# A minibinder against a Drosophila carboxypeptidase activation peptide domain protein

The target was a Drosophila protein containing a carboxypeptidase activation peptide domain. Its site comprised a strand surface (Asn58, Trp60, His61, Asn62, Glu66, His68, Met70, Leu93 and Ile94), the loop residues Tyr28 and Gly63, and the C-terminal stretch from Ala99 to Val103, which began helical and ended as a loop.

Target sequence: MRFVFVIILLTVQYTASIPNGFQKPTRYDNFPVYKVYITNPEQRNIINSLLNNTNMYNLWHNGQREMHIMVNPKELQNFKRIVKQEGWLIELLIPNVQAYVVV

Starting binder, a helical design of 89 residues: MTPLEIVEEFIDELIEKSDDEELKKELKELKEKIKELGEEDLRELAEVAKKFLKEPVNKVIASAFIFIIKEKLAQKAARKAEEEEEEEQ

Predicted starting complex, target first:
């Protein structure tokens, strides 16, 4: 037995024991929904790449000239950095999803 | 009215007032799936629908209602999967 096999086996076991769809947020405190004005296809490609991270981004609406995206507050700093770097025009639609969808 | 009837009527209003075919298609699909929800989930959805009816209907409200329906359906599916695992043990 080599140390490399033991380390790899332990790493794979820990990673494989985490259920992929087991838990997602059940509360959405301070999750905003942003409207992103869509002006070109490259913008969509970047947004679709962000949406692959379903714990951080959720698509609420996919229109021809606009997308509505819910963003996890843990990701907000990075999202706003991307918005600034790419020069996207955005609008805050809902400041706090939890307050909006609960009676 | 029953909670199911309240939710179904609100979905119908969202469909009627929408000019977005993708939203209408999704709302029609969800209208059938909400029948799988339990009474407590339907009561909660009905209360959200009553809250949203106090404002003019728009895309944001439609998208929000779709979101909470999908959340309740996903939670129900997760509970059902856990019950099946327990029975097999």
């Amino acid at each position: 037995m080599r140390f490399v096999f033991v380390i790899i086996l332990l790493t794979v076991q820990y990673t494989a024991s985490i259920p992929n769809g087991f838990q997602k947020p059940t509360r959405y405190d301070n999750f905003p929904v942003y409207k992103v004005y869509i002006t070109n296809p490259e913008q969509r490609n970047i947004i679709n790449s962000l949406l692959n991270n379903t714990n951080m981004y959720n698509l609420w609406h996919n229109g021809q000239r606009e997308m509505h995206i819910m963003v996890n507050p843990k990701e907000l700093q990075n999202f706003k950095r991307i918005v600034k770097q790419e020069g996207w025009l955005i609008e805050l639609l809902i400041p706090n999803v939890q307050a909006y969808v609960v009676v | 009215m029953t909670p199911l009837e309240i939710v179904e009527e609100f979905i119908d209003e969202l469909i009627e007032k929408s000019d977005d075919e993708e939203l209408k298609k999704e709302l029609k699909e969800l209208k059938e799936k909400i029948k799988e929800l339990g009474e407590e989930d339907l009561r909660e959805l009905a209360e959200v629908a009553k809250k949203f009816l106090k404002e003019p209907v728009n895309k944001v409200i439609a998208s929000a209602f779709i979101f909470i329906i999908k959340e309740k359906l996903a939670q129900k599916a997760a509970r059902k999967a856990e019950e099946e695992e327990e029975e097999e043990q």

All structures and effects described here came from computation, and none was measured experimentally. Each variant was built on the baseline, meaning the best design up to that point, and compared with it.

## The Trp60 surface and the target's C-terminus

The thing to know about p.Phe67Tyr is that it greatly weakened the predicted interaction. In the starting binder, Phe67 of helix 4 lay against the target's Tyr28, Trp60 and Met70. The tyrosine variant could not be placed reliably on the target, so its contacts were unknown. A hydroxyl may be costly to bury among these largely nonpolar side chains.

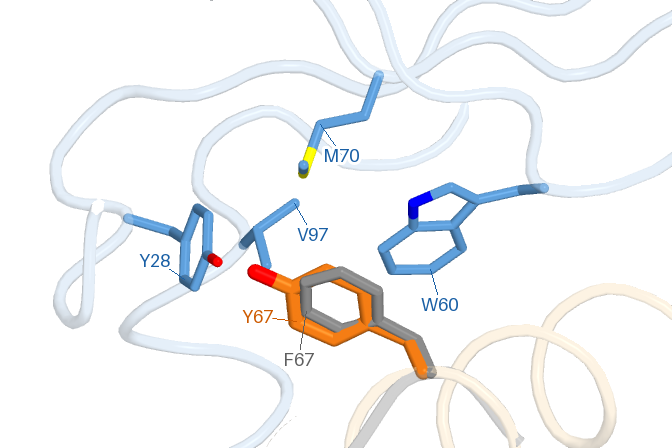
Binder p.Phe67Tyr, overlaid on the earlier pose by target Tyr28, Trp60, Met70 and Val97, with the old side chain gray, the new one orange and target residues blue. These views use one predicted model apiece and draw its polar contacts as dashes; the text goes by what most predictions agree on, which may be fewer bonds.

Next came p.Glu47Asp, which hurt predicted binding. Position 47 in helix 3 touched the target's terminal Val103 with either side chain, but the binder moved and its Val60 lost contact with target Tyr100. Aspartate has one methylene fewer to offer a valine and is less suited to a helix, either of which could have contributed.

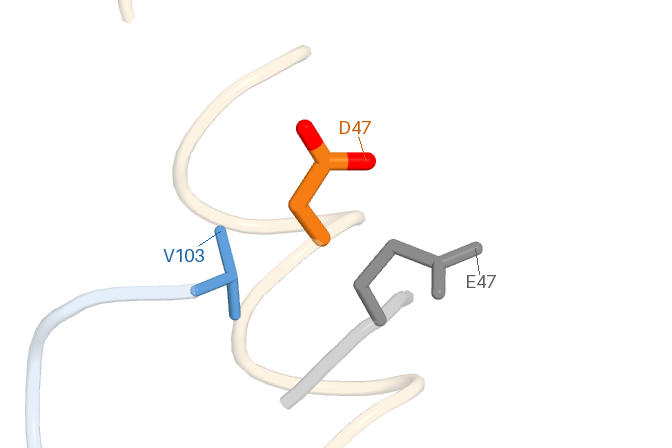
Binder p.Glu47Asp beside target Val103.

The p.Leu23Lys variant gave a loss in predicted affinity. Leu23 in helix 2 had only grazed target His61, and lysine similarly brushed Trp60 and His61. The larger changes lay elsewhere: binder Asp20 lost its hydrogen bond to His61, while binder Lys51 lost both its bond to the Tyr100 backbone and its contact with Val103. The leucine may have mattered mainly by supporting the binder's local structure.

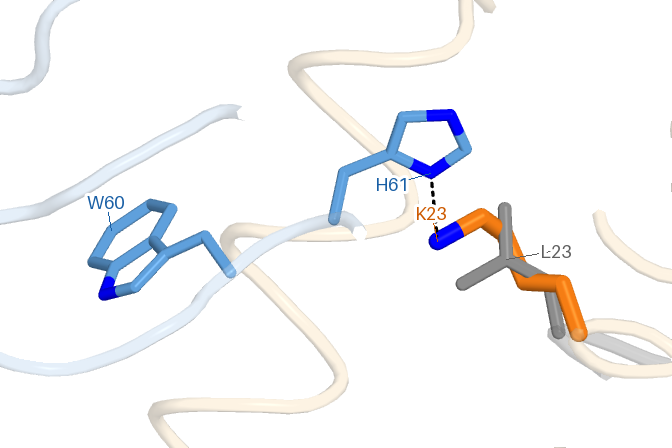
Binder p.Leu23Lys near target Trp60 and His61.

A binder carrying p.Lys51Leu was a far weaker predicted hit than the baseline. From helix 3, Lys51 had hydrogen-bonded to the backbone of target Ala99, Tyr100 and Val102 and rested against Val103. An ammonium group suits the exposed carbonyls at the end of a helix, and leucine offers them no side-chain donor. That probably explains why no dependable complex emerged.

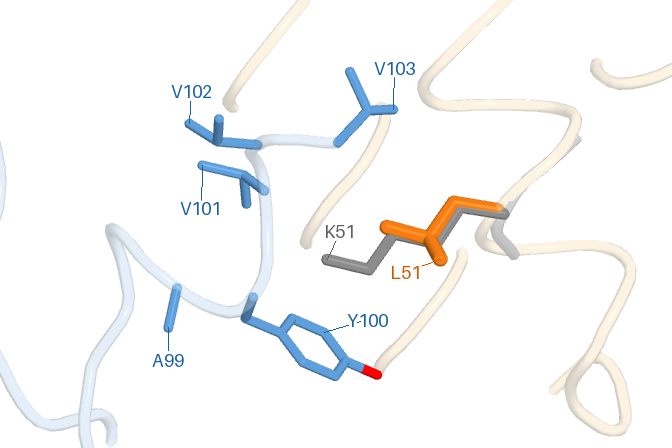
Binder p.Lys51Leu, overlaid on the earlier pose alongside target Ala99 through Val103.

Under p.Val48Leu, predicted binding was better. Val48 in helix 3 had reached only target Val103, whereas leucine, with the binder somewhat repositioned, reached Val101 as well. The extra carbon presumably let it cover more of this hydrophobic patch, and leucine is also the better helix former. This variant became the baseline.

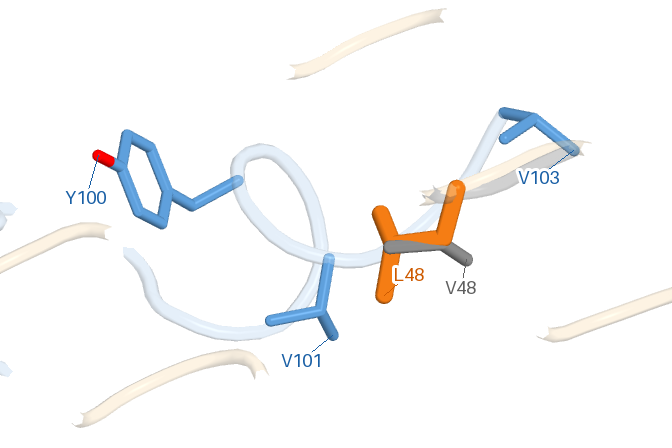
Binder p.Val48Leu by target Tyr100, Val101 and Val103, with the old binder overlaid on the new pose.

## The loop facing target His61

The substitution p.Asp20Asn seemed to diminish modelled affinity severely. Asp20, in a binder loop, had formed a hydrogen bond with target His61, and with asparagine the complex could no longer be modelled with confidence. The two side chains are nearly the same size, which suggested that the charged carboxylate mattered.

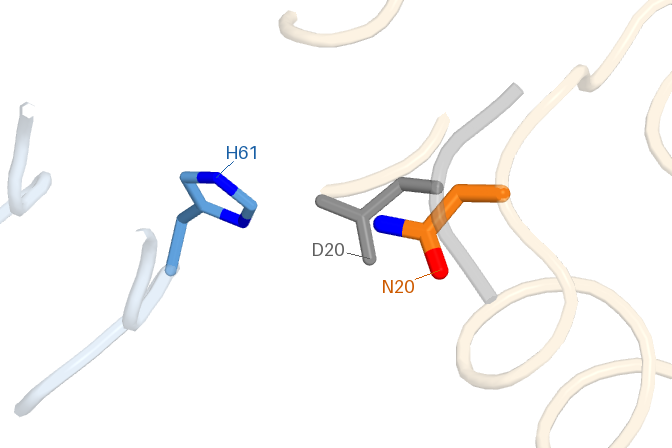
Binder p.Asp20Asn next to target His61.

What stood out about p.Asp20Gln was a much weaker predicted interaction. The binder settled in a different position, where the longer amide made only glancing contact with target His61 and no hydrogen bond. Both neutral replacements were consistent with a need for an acidic group here, although aspartate may also have helped shape its own loop.

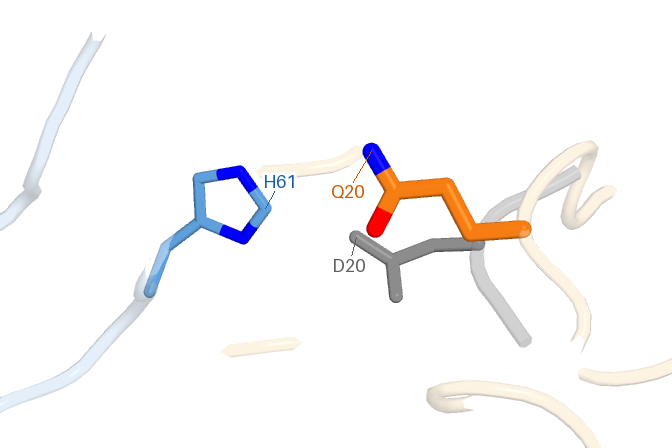
Binder p.Asp20Gln next to target His61.

## Helix 3 and the far end of helix 4

Consider p.Glu47Met/p.Phe52Leu/p.Ala81Ile, which badly hurt predicted binding. In helix 3, Met47 still met target Val103 and Leu52 still met Tyr100, while position 81 in helix 4 had no persistent contact before or after. As the binder shifted, its Leu23 closed onto target His61 and its Lys51 came away from Val103. These modest changes did not explain so large a loss, and no single substitution could be blamed.

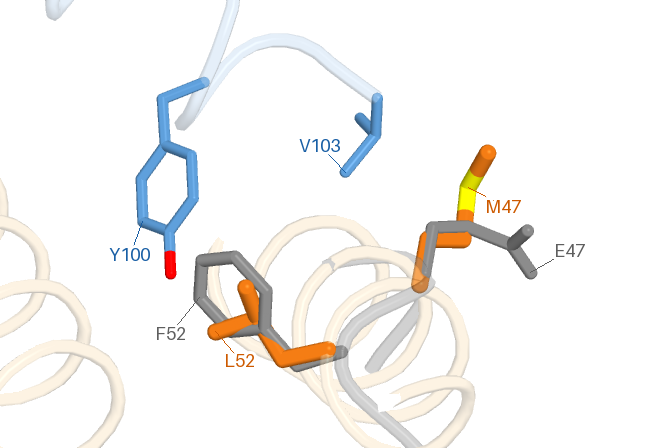
Binder p.Phe52Leu and p.Glu47Met with target Tyr100 and Val103.

For p.Ala77Ser, predicted affinity was about level with the baseline. Neither alanine nor serine at this helix 4 position engaged the target consistently, so the added hydroxyl apparently had little to gain or disturb. The baseline kept alanine.

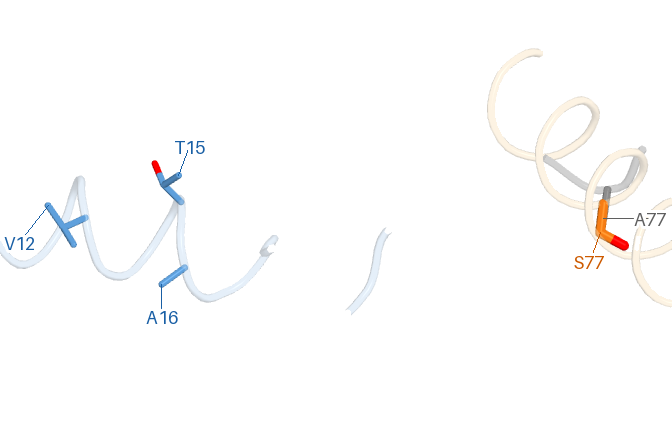
Binder p.Ala77Ser with target Val12, Thr15 and Ala16.

With p.Leu48Met/p.Ala77Ser/p.Ala78Ile, the binder was predicted to be a far weaker hit, and it had no trustworthy placement. Leu48 had bridged target Val101 and Val103, whereas neither alanine had lasting contact. Since Ser77 alone had been neutral, suspicion fell on the more flexible Met48 or the bulkier, β-branched Ile78, but this variant could not separate them.

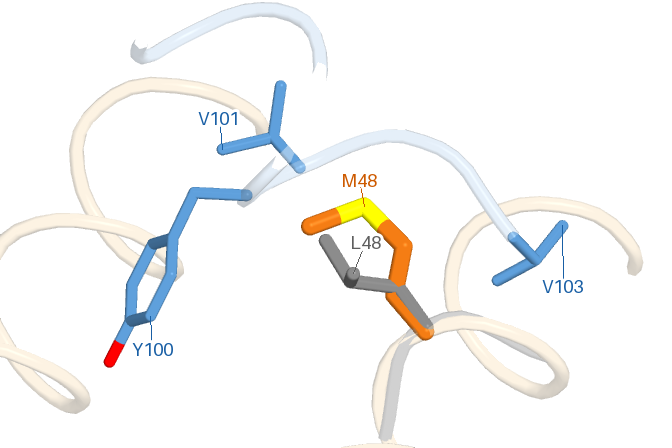
Binder p.Leu48Met, overlaid on the earlier pose by target Tyr100, Val101 and Val103.

## Helix 4 along the target's strands

With p.Val60Thr in place, modelled binding improved. Binder Val60 had sat against target Leu93, Ile94 and Tyr100, and threonine kept the last two. The binder also reseated itself: its Lys59 left target His61 and His68 for a salt bridge with Glu66, its Ser63 gained a hydrogen bond to His68, and its Leu23 packed against His61.

Threonine keeps valine's branched shape while replacing a methyl with a hydroxyl. It made no new bond to the target itself, so the benefit probably came through the changed seating. Thr60 joined Leu48 in the baseline.

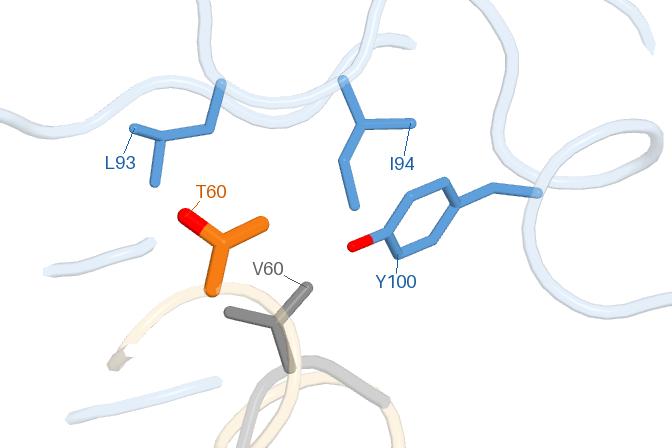
Binder p.Val60Thr among target Leu93, Ile94 and Tyr100.

The substitution p.Glu82Ala appeared to leave modelled affinity intact. Position 82, late in helix 4, had no sustained contact with the target in either form, which fitted its indifference to losing a charge. The change was not carried forward.

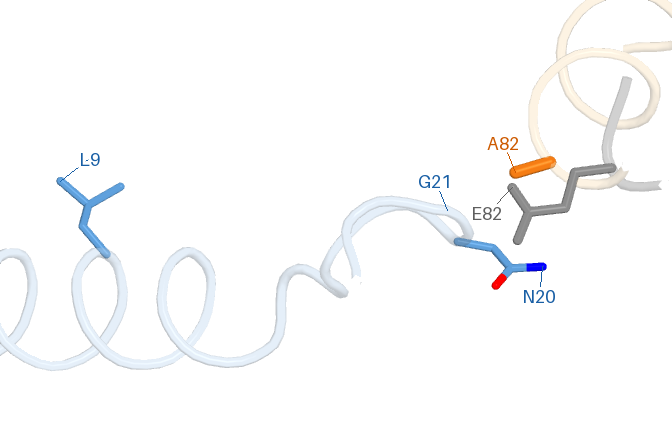
Binder p.Glu82Ala with target Leu9, Asn20 and Gly21.

The main point about p.Lys59Asn/p.Ile61Lys/p.Ile68Met was that it strengthened the predicted interaction. All three positions lay in helix 4. Asn59 gave up the lysine's packing and salt bridge with target Glu66 and only skimmed His68. Lys61, like the isoleucine before it, was at the fringe of target Tyr100, and Met68 preserved the contact with Val101.

The binder moved, adding packing between its Ser63 and target His68. A closer fit there, or methionine adapting better to Val101, might account for the gain, but none of the three substitutions was tested alone. The salt bridge was evidently dispensable in this combination, and all three entered the baseline.

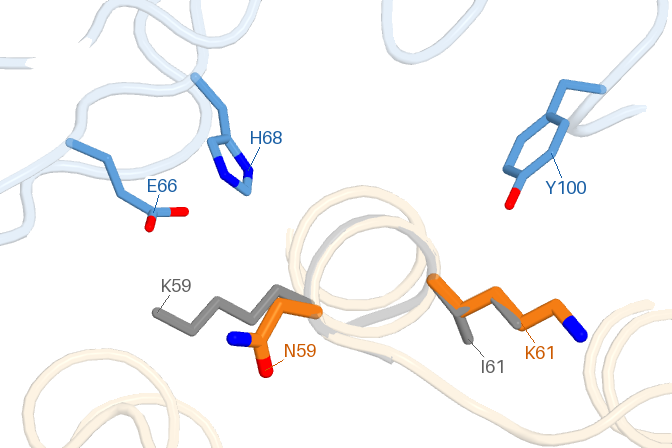
Binder p.Lys59Asn and p.Ile61Lys near target Glu66, His68 and Tyr100.

Then there was p.Glu22Arg/p.Lys61Tyr/p.Ser63Lys, which hurt predicted binding greatly and yielded no credible complex. Binder Glu22 in helix 2 had been at the margin of target His61, Asn62 and Gly63, and binder Lys61 at the margin of Tyr100. Ser63, by contrast, had nestled against target Trp60 and His68 and hydrogen-bonded to the latter. Crowding by a long lysine was a plausible cause, though the charge reversal at 22 or the new ring at 61 could have contributed.

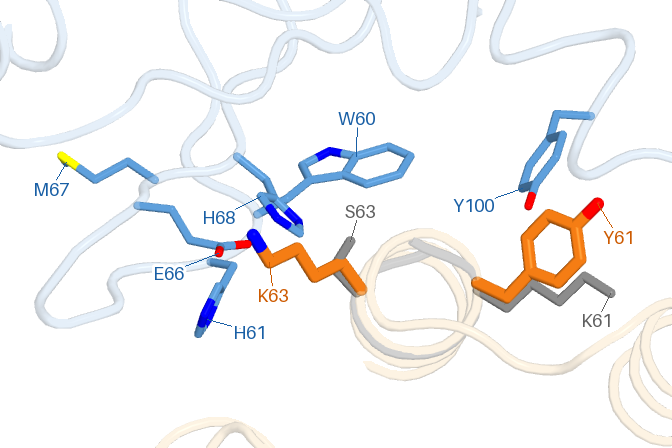
Binder p.Ser63Lys and p.Lys61Tyr, overlaid on the earlier pose by target Trp60, His61, Glu66, Met67, His68 and Tyr100.

## The rim at target His61, Tyr28 and Tyr100

The p.Leu23Thr variant came with a drop in predicted affinity. Binder Leu23 by now lay firmly against target His61, which the shorter threonine scarcely reached. In the altered pose binder Glu71 gained packing on Tyr28, but Ser63 lost its packing on His68 and Asp20 its hydrogen bond to His61. Lysine at 23 had cost that same bond, suggesting that leucine helped hold the Asp20 loop in position.

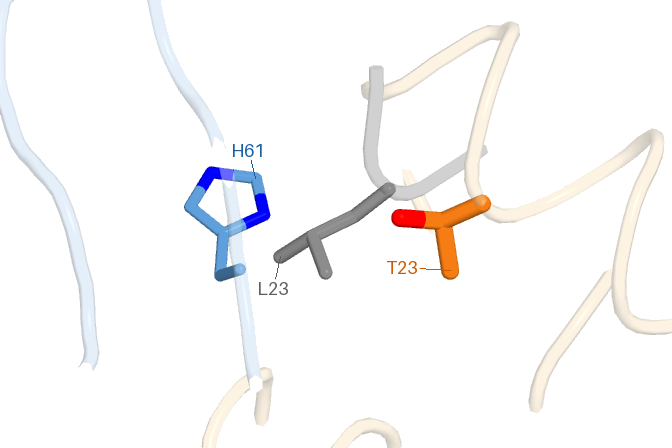
Binder p.Leu23Thr beside target His61.

The binder with p.Glu71Pro was a weaker predicted hit than the baseline. Glu71 had hydrogen-bonded to target Tyr28, and proline made no lasting contact. The binder also shifted, loosening its Ser63 against target His68. Proline both removes the carboxylate and tends to distort a helix, so the loss need not have come from the missing bond alone.

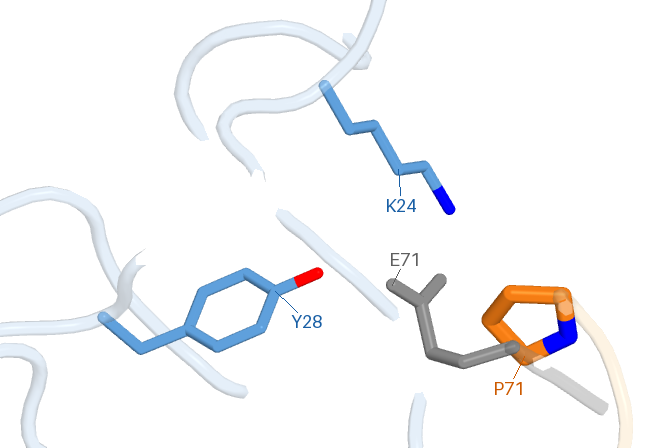
Binder p.Glu71Pro near target Lys24 and Tyr28.

Under p.Phe52Leu alone, predicted binding was essentially unaffected. Despite some movement of the binder, leucine leaned on target Tyr100 as phenylalanine had, so hydrophobic contact seemed sufficient without an aromatic ring. This made Leu52 a less likely cause of the loss when it accompanied Met47 and Ile81, although the baseline had changed since. Phe52 stayed.

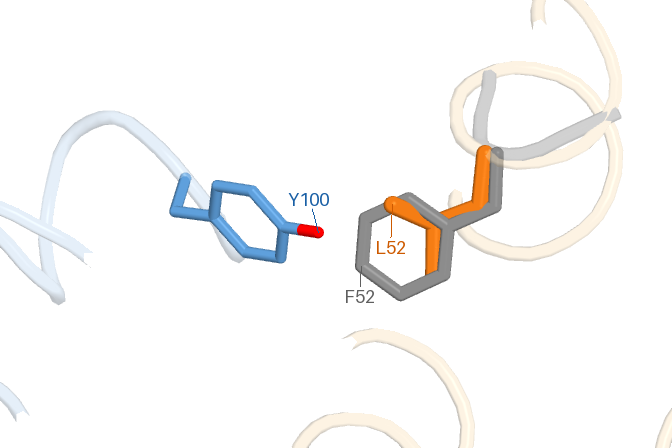
Binder p.Phe52Leu against target Tyr100, with the old binder overlaid on the new pose.

## Helices 3 and 4 together

The combination p.Lys51Leu/p.Met68Trp/p.Glu71Trp seemed to reduce modelled affinity drastically. It removed the lysine that bonded to the backbone of target Ala99, Tyr100 and Val102, and it put large indoles in place of the residues facing Val101 and Tyr28. No reliable binding mode was found. Leu51 alone had done the same on the starting design, so little could be concluded about either tryptophan.

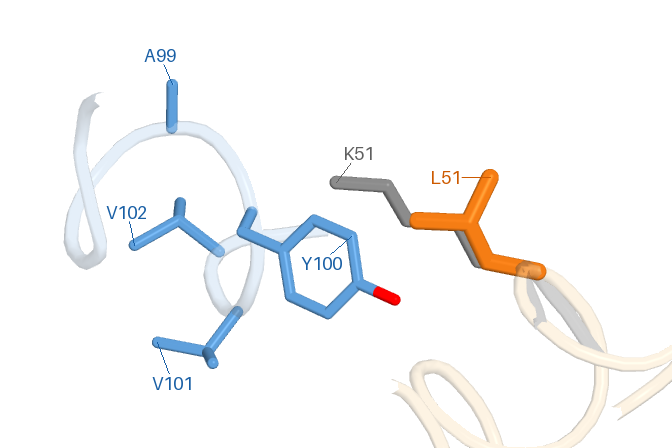
Binder p.Lys51Leu, overlaid on the earlier pose alongside target Ala99 through Val102.

The notable thing about p.Glu47Lys/p.Phe67Tyr/p.Ala74Val was that it weakened the predicted interaction. The binder shifted, yet Lys47 still touched target Val103, Tyr67 kept the phenylalanine's contacts with Tyr28, Asn58, Trp60 and Met70, and position 74 in helix 4 remained without a regular partner. The contacts therefore did not explain the loss. Tyrosine could fit in this background, but its hydroxyl may still have carried a burial penalty, and its share could not be separated from those of the other two substitutions.

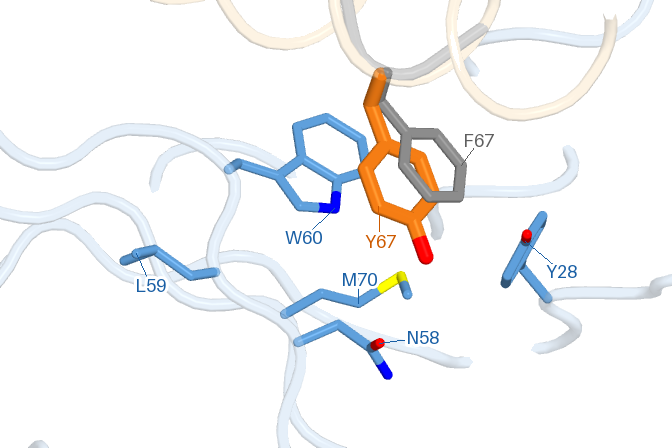
Binder p.Phe67Tyr among target Tyr28, Asn58, Leu59, Trp60 and Met70, with the old binder overlaid on the new pose.

## The assembled interface

The best design overall carried p.Val48Leu/p.Lys59Asn/p.Val60Thr/p.Ile61Lys/p.Ile68Met. It was predicted to bind far better than the starting design, and its interface was modelled with confidence.

Final binder sequence: MTPLEIVEEFIDELIEKSDDEELKKELKELKEKIKELGEEDLRELAELAKKFLKEPVNNTKASAFIFMIKEKLAQKAARKAEEEEEEEQ

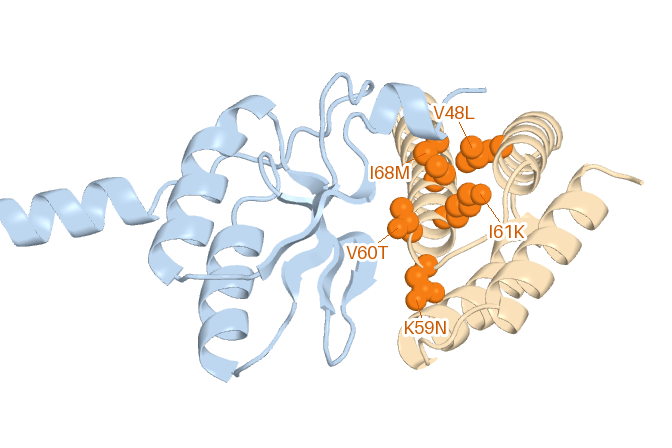
The whole final complex, with the target pale blue, the binder pale orange and side chains that differ from the start shown as orange spheres.

At the target's C-terminus, the predictions favored lysine at binder position 51 to bond with the backbone of Ala99, Tyr100 and Val102, surrounded by hydrophobic packing. Leu48 covered Val101 and Val103 better than valine did, Met68 met Val101, and either phenylalanine or leucine at 52 served against Tyr100. Beside Val103, glutamate at 47 was preferred to aspartate.

Across the strands, they favored binder Phe67 on the surface formed by target Tyr28, Asn58, Trp60 and Met70, with Glu71 bonding to Tyr28. Small residues lined the close approach of helix 4: Thr60 against target Ile94 and Tyr100, Ser63 against Trp60 and His68, and Ala64 against Trp60 and Tyr100. Target His61 was best served by binder Asp20, supported by Leu23, even though that aspartate lay near the like charge of target Glu66.

The models argued against an amide at binder position 20, lysine or threonine at 23, leucine at 51, tyrosine at 67 and proline at 71. Less certainly, they also discouraged a long side chain at 63. The single changes at 77 and 82, outside the persistent interface, made no appreciable difference to predicted binding.